# Tuning a minibinder against an ASCH domain protein

The target was an ASCH domain-containing protein from Bombilactobacillus bombi, and the binder was a 70-residue miniprotein that met it with two helices.

Target sequence: MAISLPATIKQVWHPDLPTLLLSLHADIAPSILSGNKIIEYRRRFFKDKFQAFVYLTGKNGGLELFIQCAQPLVGSVQALTALGVVDNQEIVQKYFATKNVGYAIPILEVYQFPRIALTQLRNQFGKFTVPRSYLFLDKYDKLKIRNFLLQQPCNAKQINHWTVN

Starting binder: MSKKARQDIASEKLAGLVAEYRSLKAQLEALEAGGGSPAERRAMRRQVRRIKREVRKAQRVLMRELRRPQ

Structure prediction before any mutation:
């Protein structure tokens, strides 16, 4: 067999890791799925290794991705910008503005599932709030959403190699 | 040498290599779009592979420096 996909997201979910809901703009989804974007920059972020369901913001947005991430790298904006091979360095530096220190999130694995629109989420779970940056899905009031997302079928994957093969 | 100085050196080296990689890759794309002979394309592909290896090496060094305890 050439390339195998997990049947559901649960097969690639690590129960010992924090599970986040993370917001990203939909325009970057193709670059994440192709492996062209392997690092995400934030001014402040969670400090440990994590996994996340990704809500894609913008027109026709929704939940579509599950990612495994390494522990965020904390360092100077100059050093973190250099890590991003495909990122426009001017855009990254402008994003950080006057900050001297930031977070760079290595994206290790990407899994796609059929997009779940915001209206679907609100119909099924009542109030659903898209986070400004991220929130935890491991909390009591989020477990039904998390468990539903774990059952989603996987349509595609991308495995990023952060070290030499 | 301080941790910050090590990071600055590593990040500057990586940034320079990434710039060289992008330049060579653009030249290769131009040659493949009909601007170059087979020999020119082969030589440029070799150079792109060489610089890509150097970029990956420099990335590993910078990641190591970023994770070093203070």
């Amino acid at each position: 067999m050439a390339i195998s996909l997990p049947a559901t997201i649960k097969q690639v979910w690590h129960p010992d890791l924090p599970t986040l809901l993370l917001s990203l703009h939909a325009d970057i989804a193709p670059s994440i799925l192709s492996g062209n974007k392997i690092i995400e920059y934030r001014r402040r972020f969670f400090k440990d290794k994590f996994q996340a369901f990704v809500y894609l913001t913008g027109k026709n947005g929704g939940l579509e991705l599950f990612i495994q991430c390494a522990q965020p790298l904390v360092g100077s904006v100059q050093a973190l910008t250099a890590l991003g091979v495909v990122d426009n360095q001017e855009i990254v530096q402008k994003y950080f503005a006057t900050k001297n220190v930031g977070y760079a999130i290595p994206i290790l694995e990407v899994y796609q599932f059929p997009r779940i629109a915001l209206t679907q989420l609100r119909n099924q779970f009542g109030k659903f709030t898209v986070p400004r940056s991220y929130l935890f899905l491991d909390k009591y009031d989020k477990l039904k959403i998390r468990n539903f997302l774990l059952q989603q079928p996987c349509n595609a994957k991308q495995i990023n190699h952060w070290t030499v093969n | 040498m301080s941790k910050k100085a090590r990071q600055d050196i590593a990040s500057e080296k990586l940034a320079g290599l990434v710039a060289e990689y992008r330049s060579l890759k653009a030249q290769l794309e131009a040659l493949e779009a009909g601007g170059g002979s087979p020999a020119e394309r082969r030589a440029m592909r070799r150079q792109v592979r060489r610089i890509k290896r150097e970029v990956r090496k420099a990335q590993r060094v910078l990641m190591r420096e970023l994770r070093r305890p203070q």

The site on the target took in a helix bearing A79, A82 and L83, a loop with V85 and D87, a stretch around Q71 and L73, and the tail near W162. The binder's first helix lay against the target's helix and loop, while its second reached across to L73 and the tail.

Nothing here was measured: all structures and binding effects are computational predictions. Each trial made one or two swaps in the working design, the best binder up to that point.

## Trial 1: M63V

After M63V, the binder was predicted to bind more tightly. On its second helix, methionine had rested against the target's W162, whereas valine touched L73 and V164. The binder's R60 also moved from target V164 to T163. A compact, branched side chain may fit better between the target's strand and tail. V63 entered the working design.

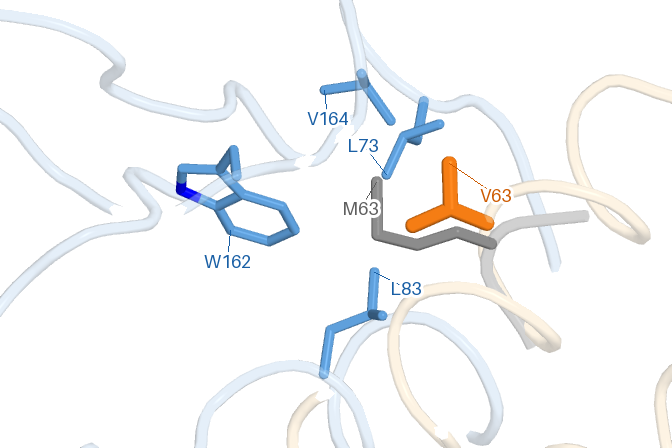
M63V near target L73, W162 and V164, with the old side chain gray, the new one orange and target residues blue. Throughout, dashed lines are the polar contacts of just the one model drawn; the discussion ignores those that don't recur across predictions.

## Trial 2: R22H

The predicted outcome of R22H was no real change in binding. From the first helix, arginine had hydrogen-bonded to the target's backbone at V85 and D87. Histidine kept the V85 bond and leaned on that residue, perhaps making up for the lost bond to D87. R22 stayed.

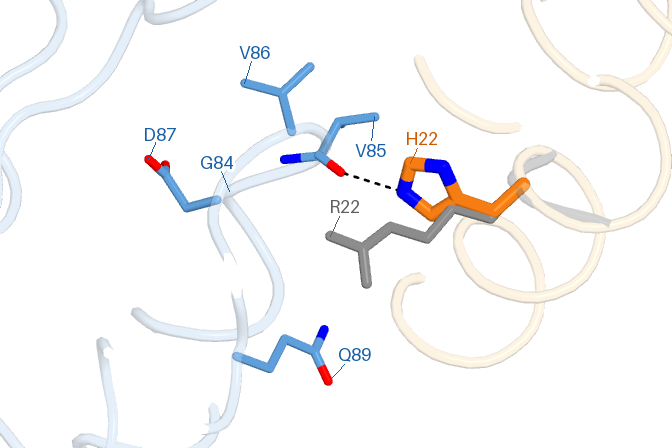
R22H beside target V85, V86 and D87.

## Trial 3: R56W

The R56W form of the binder was expected to grip the target about as tightly. This second-helix arginine had no lasting contact with the target. Tryptophan reached the target's H161, but the extra contact brought no clear benefit, and the swap was not kept.

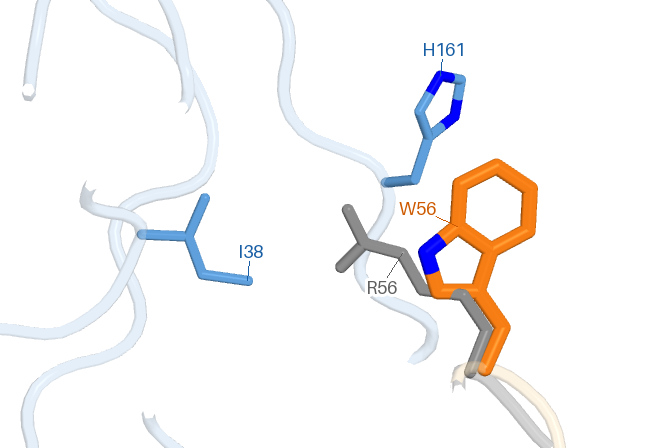
R56W with target I38 and H161.

## Trial 4: R67F

Next to the working design, the R67F variant was predicted to bind far worse. Near the end of the second helix, R67 had hydrogen-bonded to both the backbone and side chain of target Q71 while lying against L73. Phenylalanine cannot donate those bonds, a plausible reason why no reliable bound structure emerged. R67 remained.

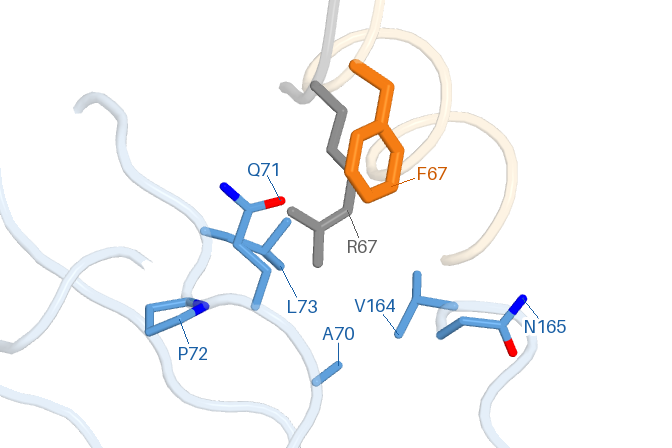
R67F, laid onto the earlier design's pose, near target Q71, L73 and V164.

## Trial 5: L62Y

After L62Y, the binder was expected to bind more loosely. Leucine had sat against the target's A79 and L83. Tyrosine touched A82 and L83 and hydrogen-bonded to the A79 backbone, but the binder shifted, perhaps to make room for the ring.

Binder K52 and R56 found hydrogen bonds around target G35 and N36. Meanwhile, binder S11 and L14 lost target A79 and A82, respectively, and R67 lost its bond to the Q71 side chain. The swap was dropped.

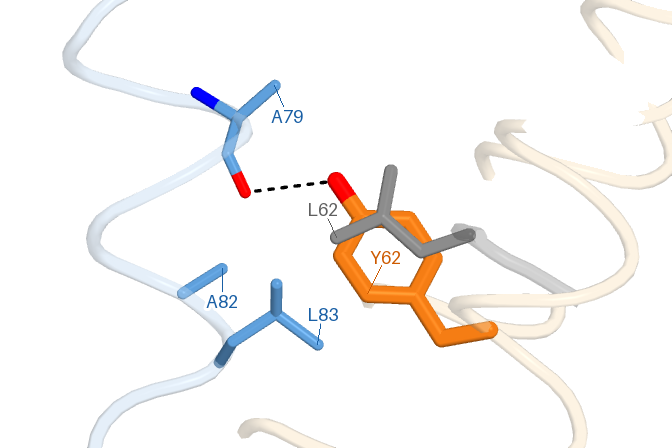
L62Y against target A79, A82 and L83.

## Trial 6: R67D

The computed outcome of R67D was a large loss of binding, with no trustworthy placement on the target. Aspartate is short and negatively charged, so it could presumably neither donate arginine's hydrogen bonds to target Q71 nor cover L73. It was set aside.

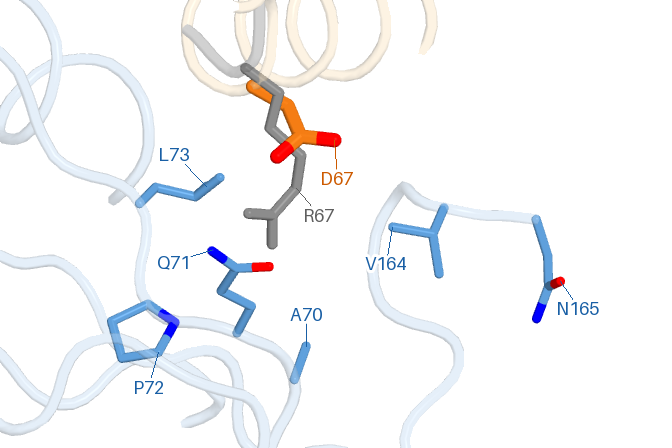
R67D near target Q71, P72 and L73.

## Trial 7: V55S and R60H

The V55S and R60H form was predicted to grip the target less tightly. On the second helix, serine settled against target V85, which valine had only grazed. Histidine kept arginine's contact with target T163 and added a hydrogen bond to the H161 backbone, while binder Q59 reached W162. These gains do not explain the decline, and neither swap was kept.

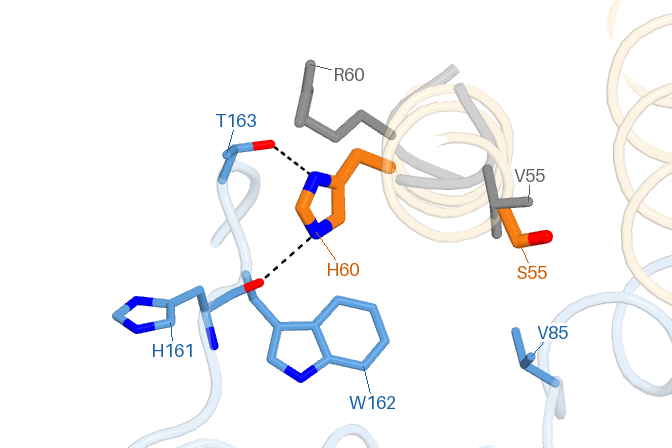
V55S and R60H with target V85, H161 and T163.

## Trial 8: V55I and V63M

Compared with the working design, the V55I and V63M variant bound worse in the prediction. Isoleucine lost valine's faint touch on target V85. The restored methionine met target L73, L83 and W162 but gave up V164. Binder Q59 gained target V85, while Y21 lost it and R22 lost its bond to D87. The result agreed with trial 1, though I55 may have contributed. Both valines stayed.

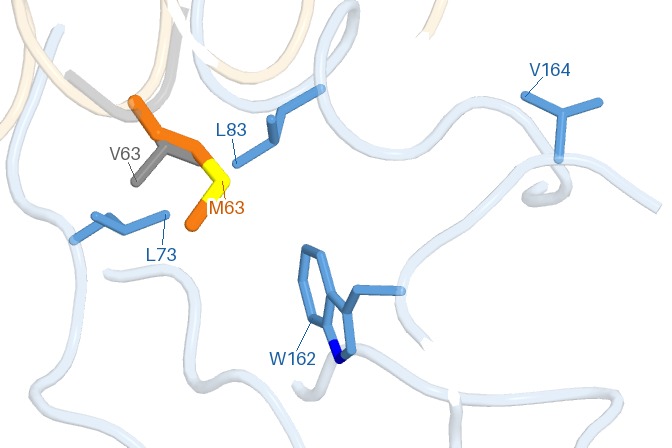
V63M among target L73, L83, W162 and V164.

## Trial 9: R60K and V63E

After R60K and V63E, predicted binding weakened. Lysine did not hold arginine's contact with target T163. Glutamate kept L73 and hydrogen-bonded to W162, but let go of V164. Binder Y21 again lost target V85, and R22 its bond to D87. A charge in these greasy surroundings may be costly, although the effects of the two swaps could not be separated. Both were dropped.

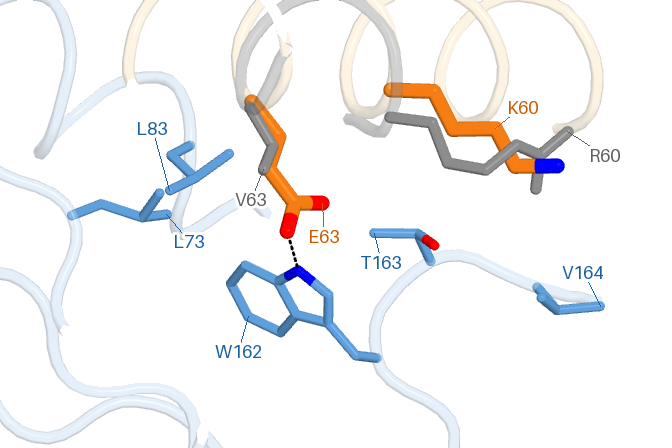
R60K and V63E near target L73, W162, T163 and V164.

## Trial 10: R67W

The predicted outcome of R67W was a steep loss of binding, and no dependable complex was found. Tryptophan has a hydrogen-bond donor, but its rigid rings probably could not mimic the way arginine lay along target L73 and reached Q71. The working design was unchanged.

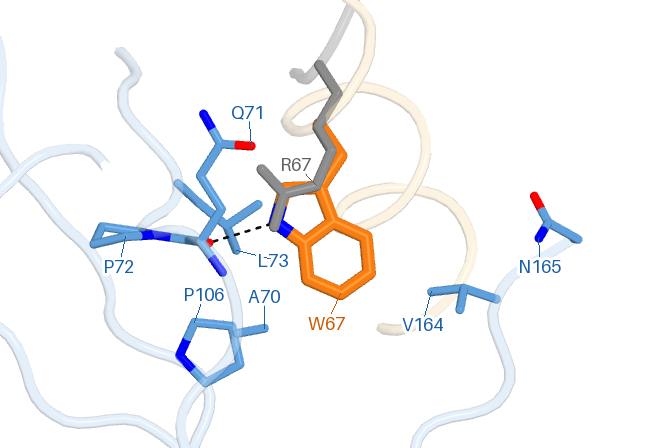
R67W near target Q71, L73 and P106.

## Trial 11: R56H and L66F

The R56H and L66F form was expected to grip far less tightly, and its position on the target was uncertain. R56 had made no stable contact, whereas L66, late in the second helix, had rested on target L73. Since position 56 had tolerated tryptophan, crowding by F66 is the likelier cause, though it was not tested alone. Neither swap was retained.

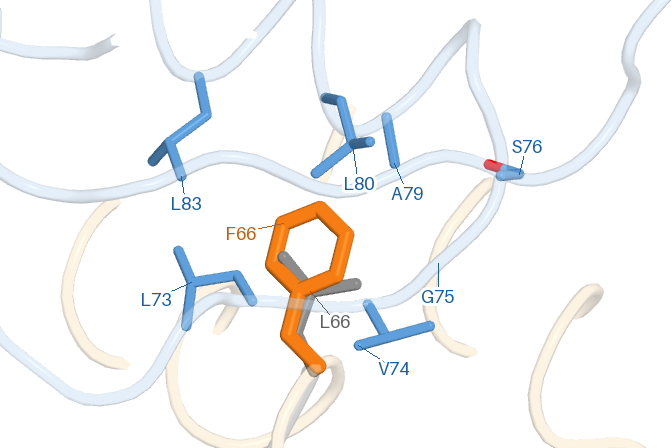
L66F among target L73, A79, L80 and L83.

## Trial 12: L62Q and L66Y

Next to the working design, the L62Q and L66Y variant was predicted to bind much worse, with no convincing bound arrangement. The two leucines had covered target A79, L83 and L73. A polar amide and a bulky ring may both be poor matches for that nonpolar patch. The leucines stayed.

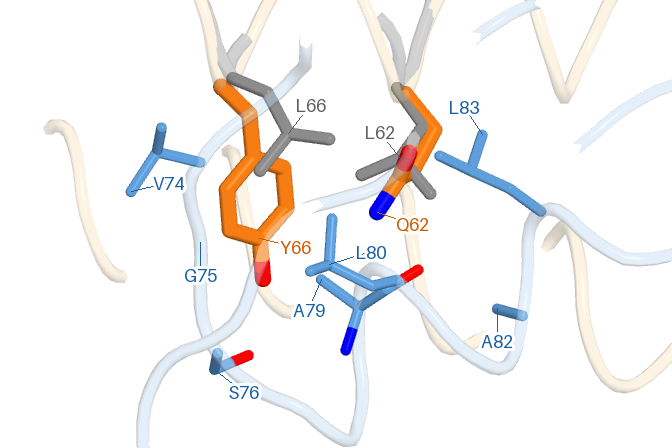
L62Q and L66Y, laid onto the earlier design's pose, near target A79, L80 and L83.

## Trial 13: R67V

After R67V, the binder was expected to bind far more loosely and could not be placed with confidence. Valine's side chain is short and offers no hydrogen bonds to target Q71, so relieving bulk did not appear to be what this position needed. The swap was discarded.

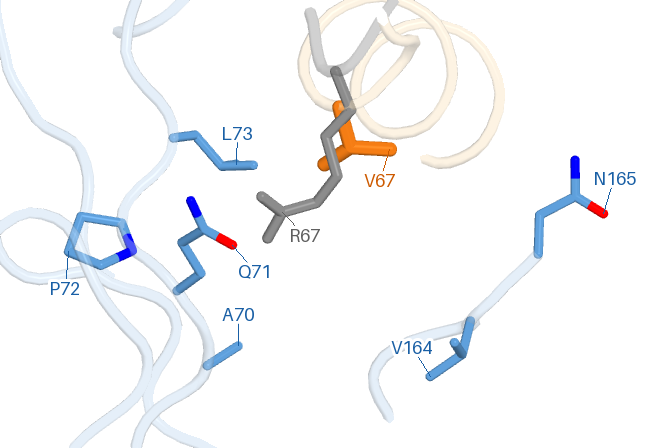
R67V beside target Q71, L73 and V164.

## Trial 14: R67L

The computed outcome of R67L was a major loss of binding, again without a credible complex. Leucine might have imitated arginine's greasy contact with target L73, but not its bonds to Q71, which suggests that the polar tip mattered. R67 was retained.

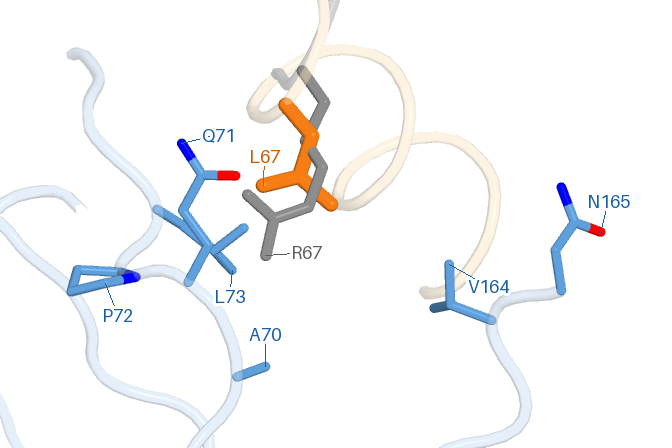
R67L with target Q71, P72 and L73.

## Trial 15: L14M and R60A

The L14M and R60A form was predicted to grip the target more tightly. On the first helix, methionine kept leucine's contacts with target A82 and L83. On the second, alanine still touched T163. Binder Q59 and V63 gained target W162, and L62 gained A82, although S11 left A79 and R67 lost its bond to the Q71 side chain.

A flexible side chain at 14 or a smaller one at 60 may have let the helices settle, but neither was tried alone. Both joined the working design.

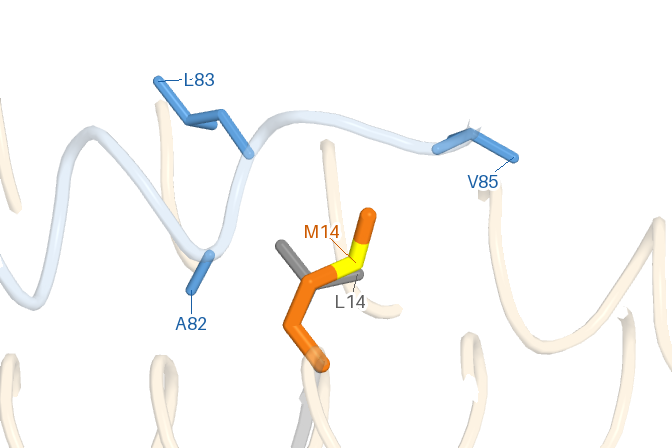
L14M against target A82, L83 and V85.

## Trial 16: Q7I and L62M

Against the working design, the Q7I and L62M variant bound worse in the prediction. Early in the first helix, glutamine had only brushed target S76 and A79, and isoleucine merely brushed A79. Methionine at 62 kept target A79 and L83 but lost A82, and the binder's L66 came away from L80 and L83. Looser packing by the second helix may explain the result. Neither swap was kept.

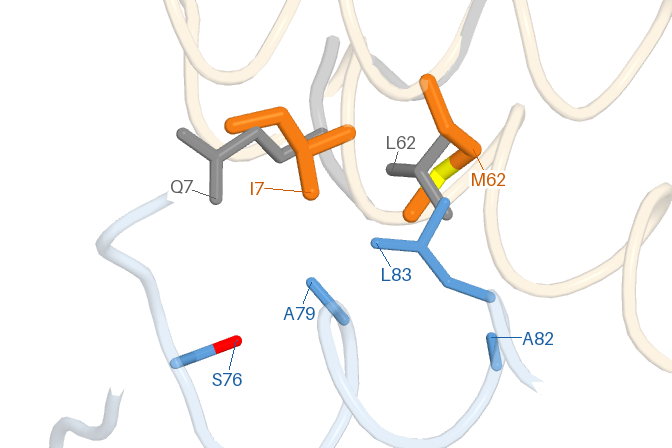
Q7I and L62M near target S76, A79, A82 and L83.

## Trial 17: V63Y and R67Y

After V63Y and R67Y, predicted binding fell sharply, and no reliable pose remained. V63 had nestled against target L73 and W162, while R67 had touched L73 and bonded to the Q71 backbone. Given the earlier trials, losing arginine could have been enough, so this said little about tyrosine at 63. Both swaps were dropped.

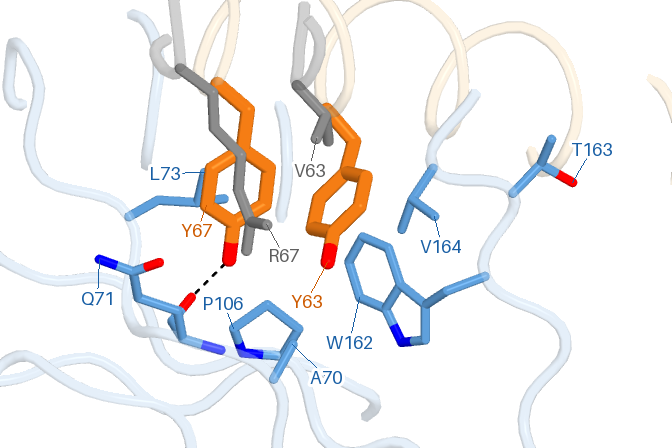
V63Y and R67Y around target Q71, L73 and W162.

## Trial 18: M14I and Q59W

The predicted outcome of M14I and Q59W was a loss of binding. Isoleucine kept target A82 but traded L83 for V85. Tryptophan preserved the second-helix glutamine's hydrogen bond to the L83 backbone and its W162 contact, and added packing on L83 and V86.

Binder R67 gained target V164, but Y21 lost V85 and R22 lost both backbone bonds. The pair may have pried the first helix from the target's loop. M14 and Q59 stayed.

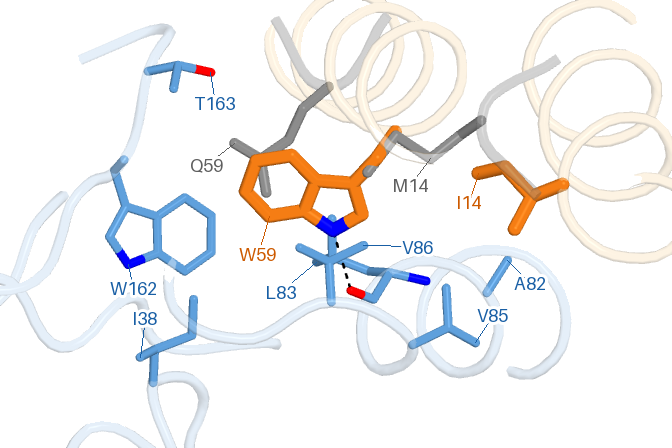
M14I and Q59W with target A82, L83, V85, V86 and W162.

## Trial 19: A15F

The A15F form of the binder was expected to grip the target more tightly. Alanine, on the first helix, had made no lasting contact. Phenylalanine reached target Q78, T81, A82 and Q89, and binder V55 came to rest on V85. The ring seems to have covered unused surface without displacing the core, and it was kept.

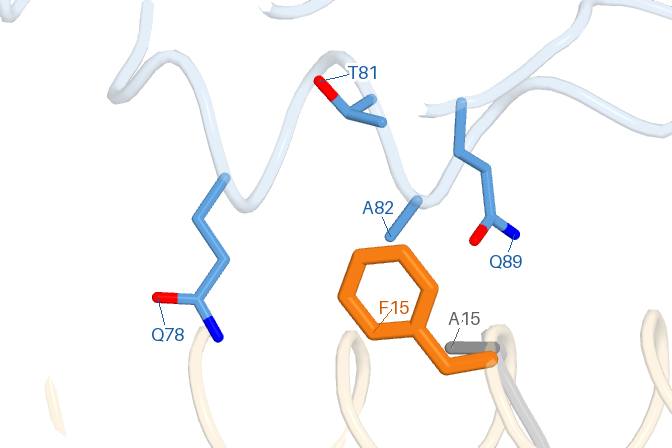
A15F against target Q78, T81, A82 and Q89.

## What the target wants

The best design carried L14M, A15F, R60A and M63V. It was predicted to bind far better than the starting binder, through a confidently modelled interface.

Final binder: MSKKARQDIASEKMFGLVAEYRSLKAQLEALEAGGGSPAERRAMRRQVRRIKREVRKAQAVLVRELRRPQ

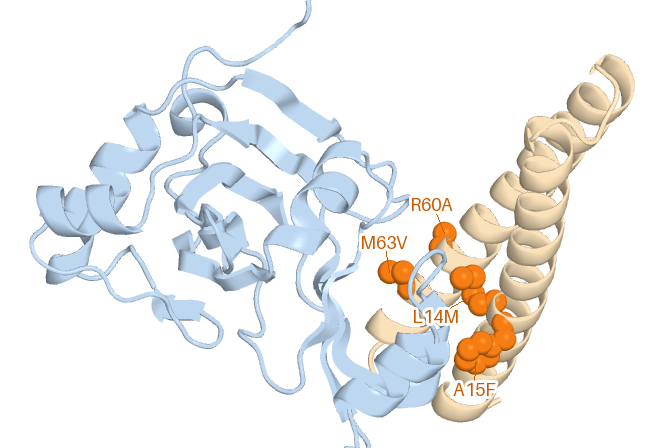
The final complex, with the target pale blue, the binder pale orange and side chains that differ from the start as orange spheres.

The predictions favor a nonpolar, aliphatic core on the binder's second helix: L62 on the target's A79, A82 and L83, a compact V63 among L73, W162 and V164, and L66 on L73, L80 and L83. Beside these, arginine at 67 bonds to target Q71, and every replacement tried was predicted to be far worse. Binder Q59 adds a bond to the target's L83 backbone, and alanine suffices at 60.

On the first helix, the predictions favor an aromatic ring at 15, spread over target Q78, T81, A82 and Q89, with nonpolar M14 on A82 and L83. Binder V18 and Y21, helped by V55 from the second helix, cover target V85. Position 22 supplies a hydrogen bond to that loop's backbone, from either arginine or histidine.

They argue against replacing R67 or putting tyrosine at 62. Rings at 66, a charge at 63 and tryptophan at 59 also look unfavorable, though each was seen only alongside another swap. Extra contacts tended not to help when existing ones were lost around the target's helix and loop.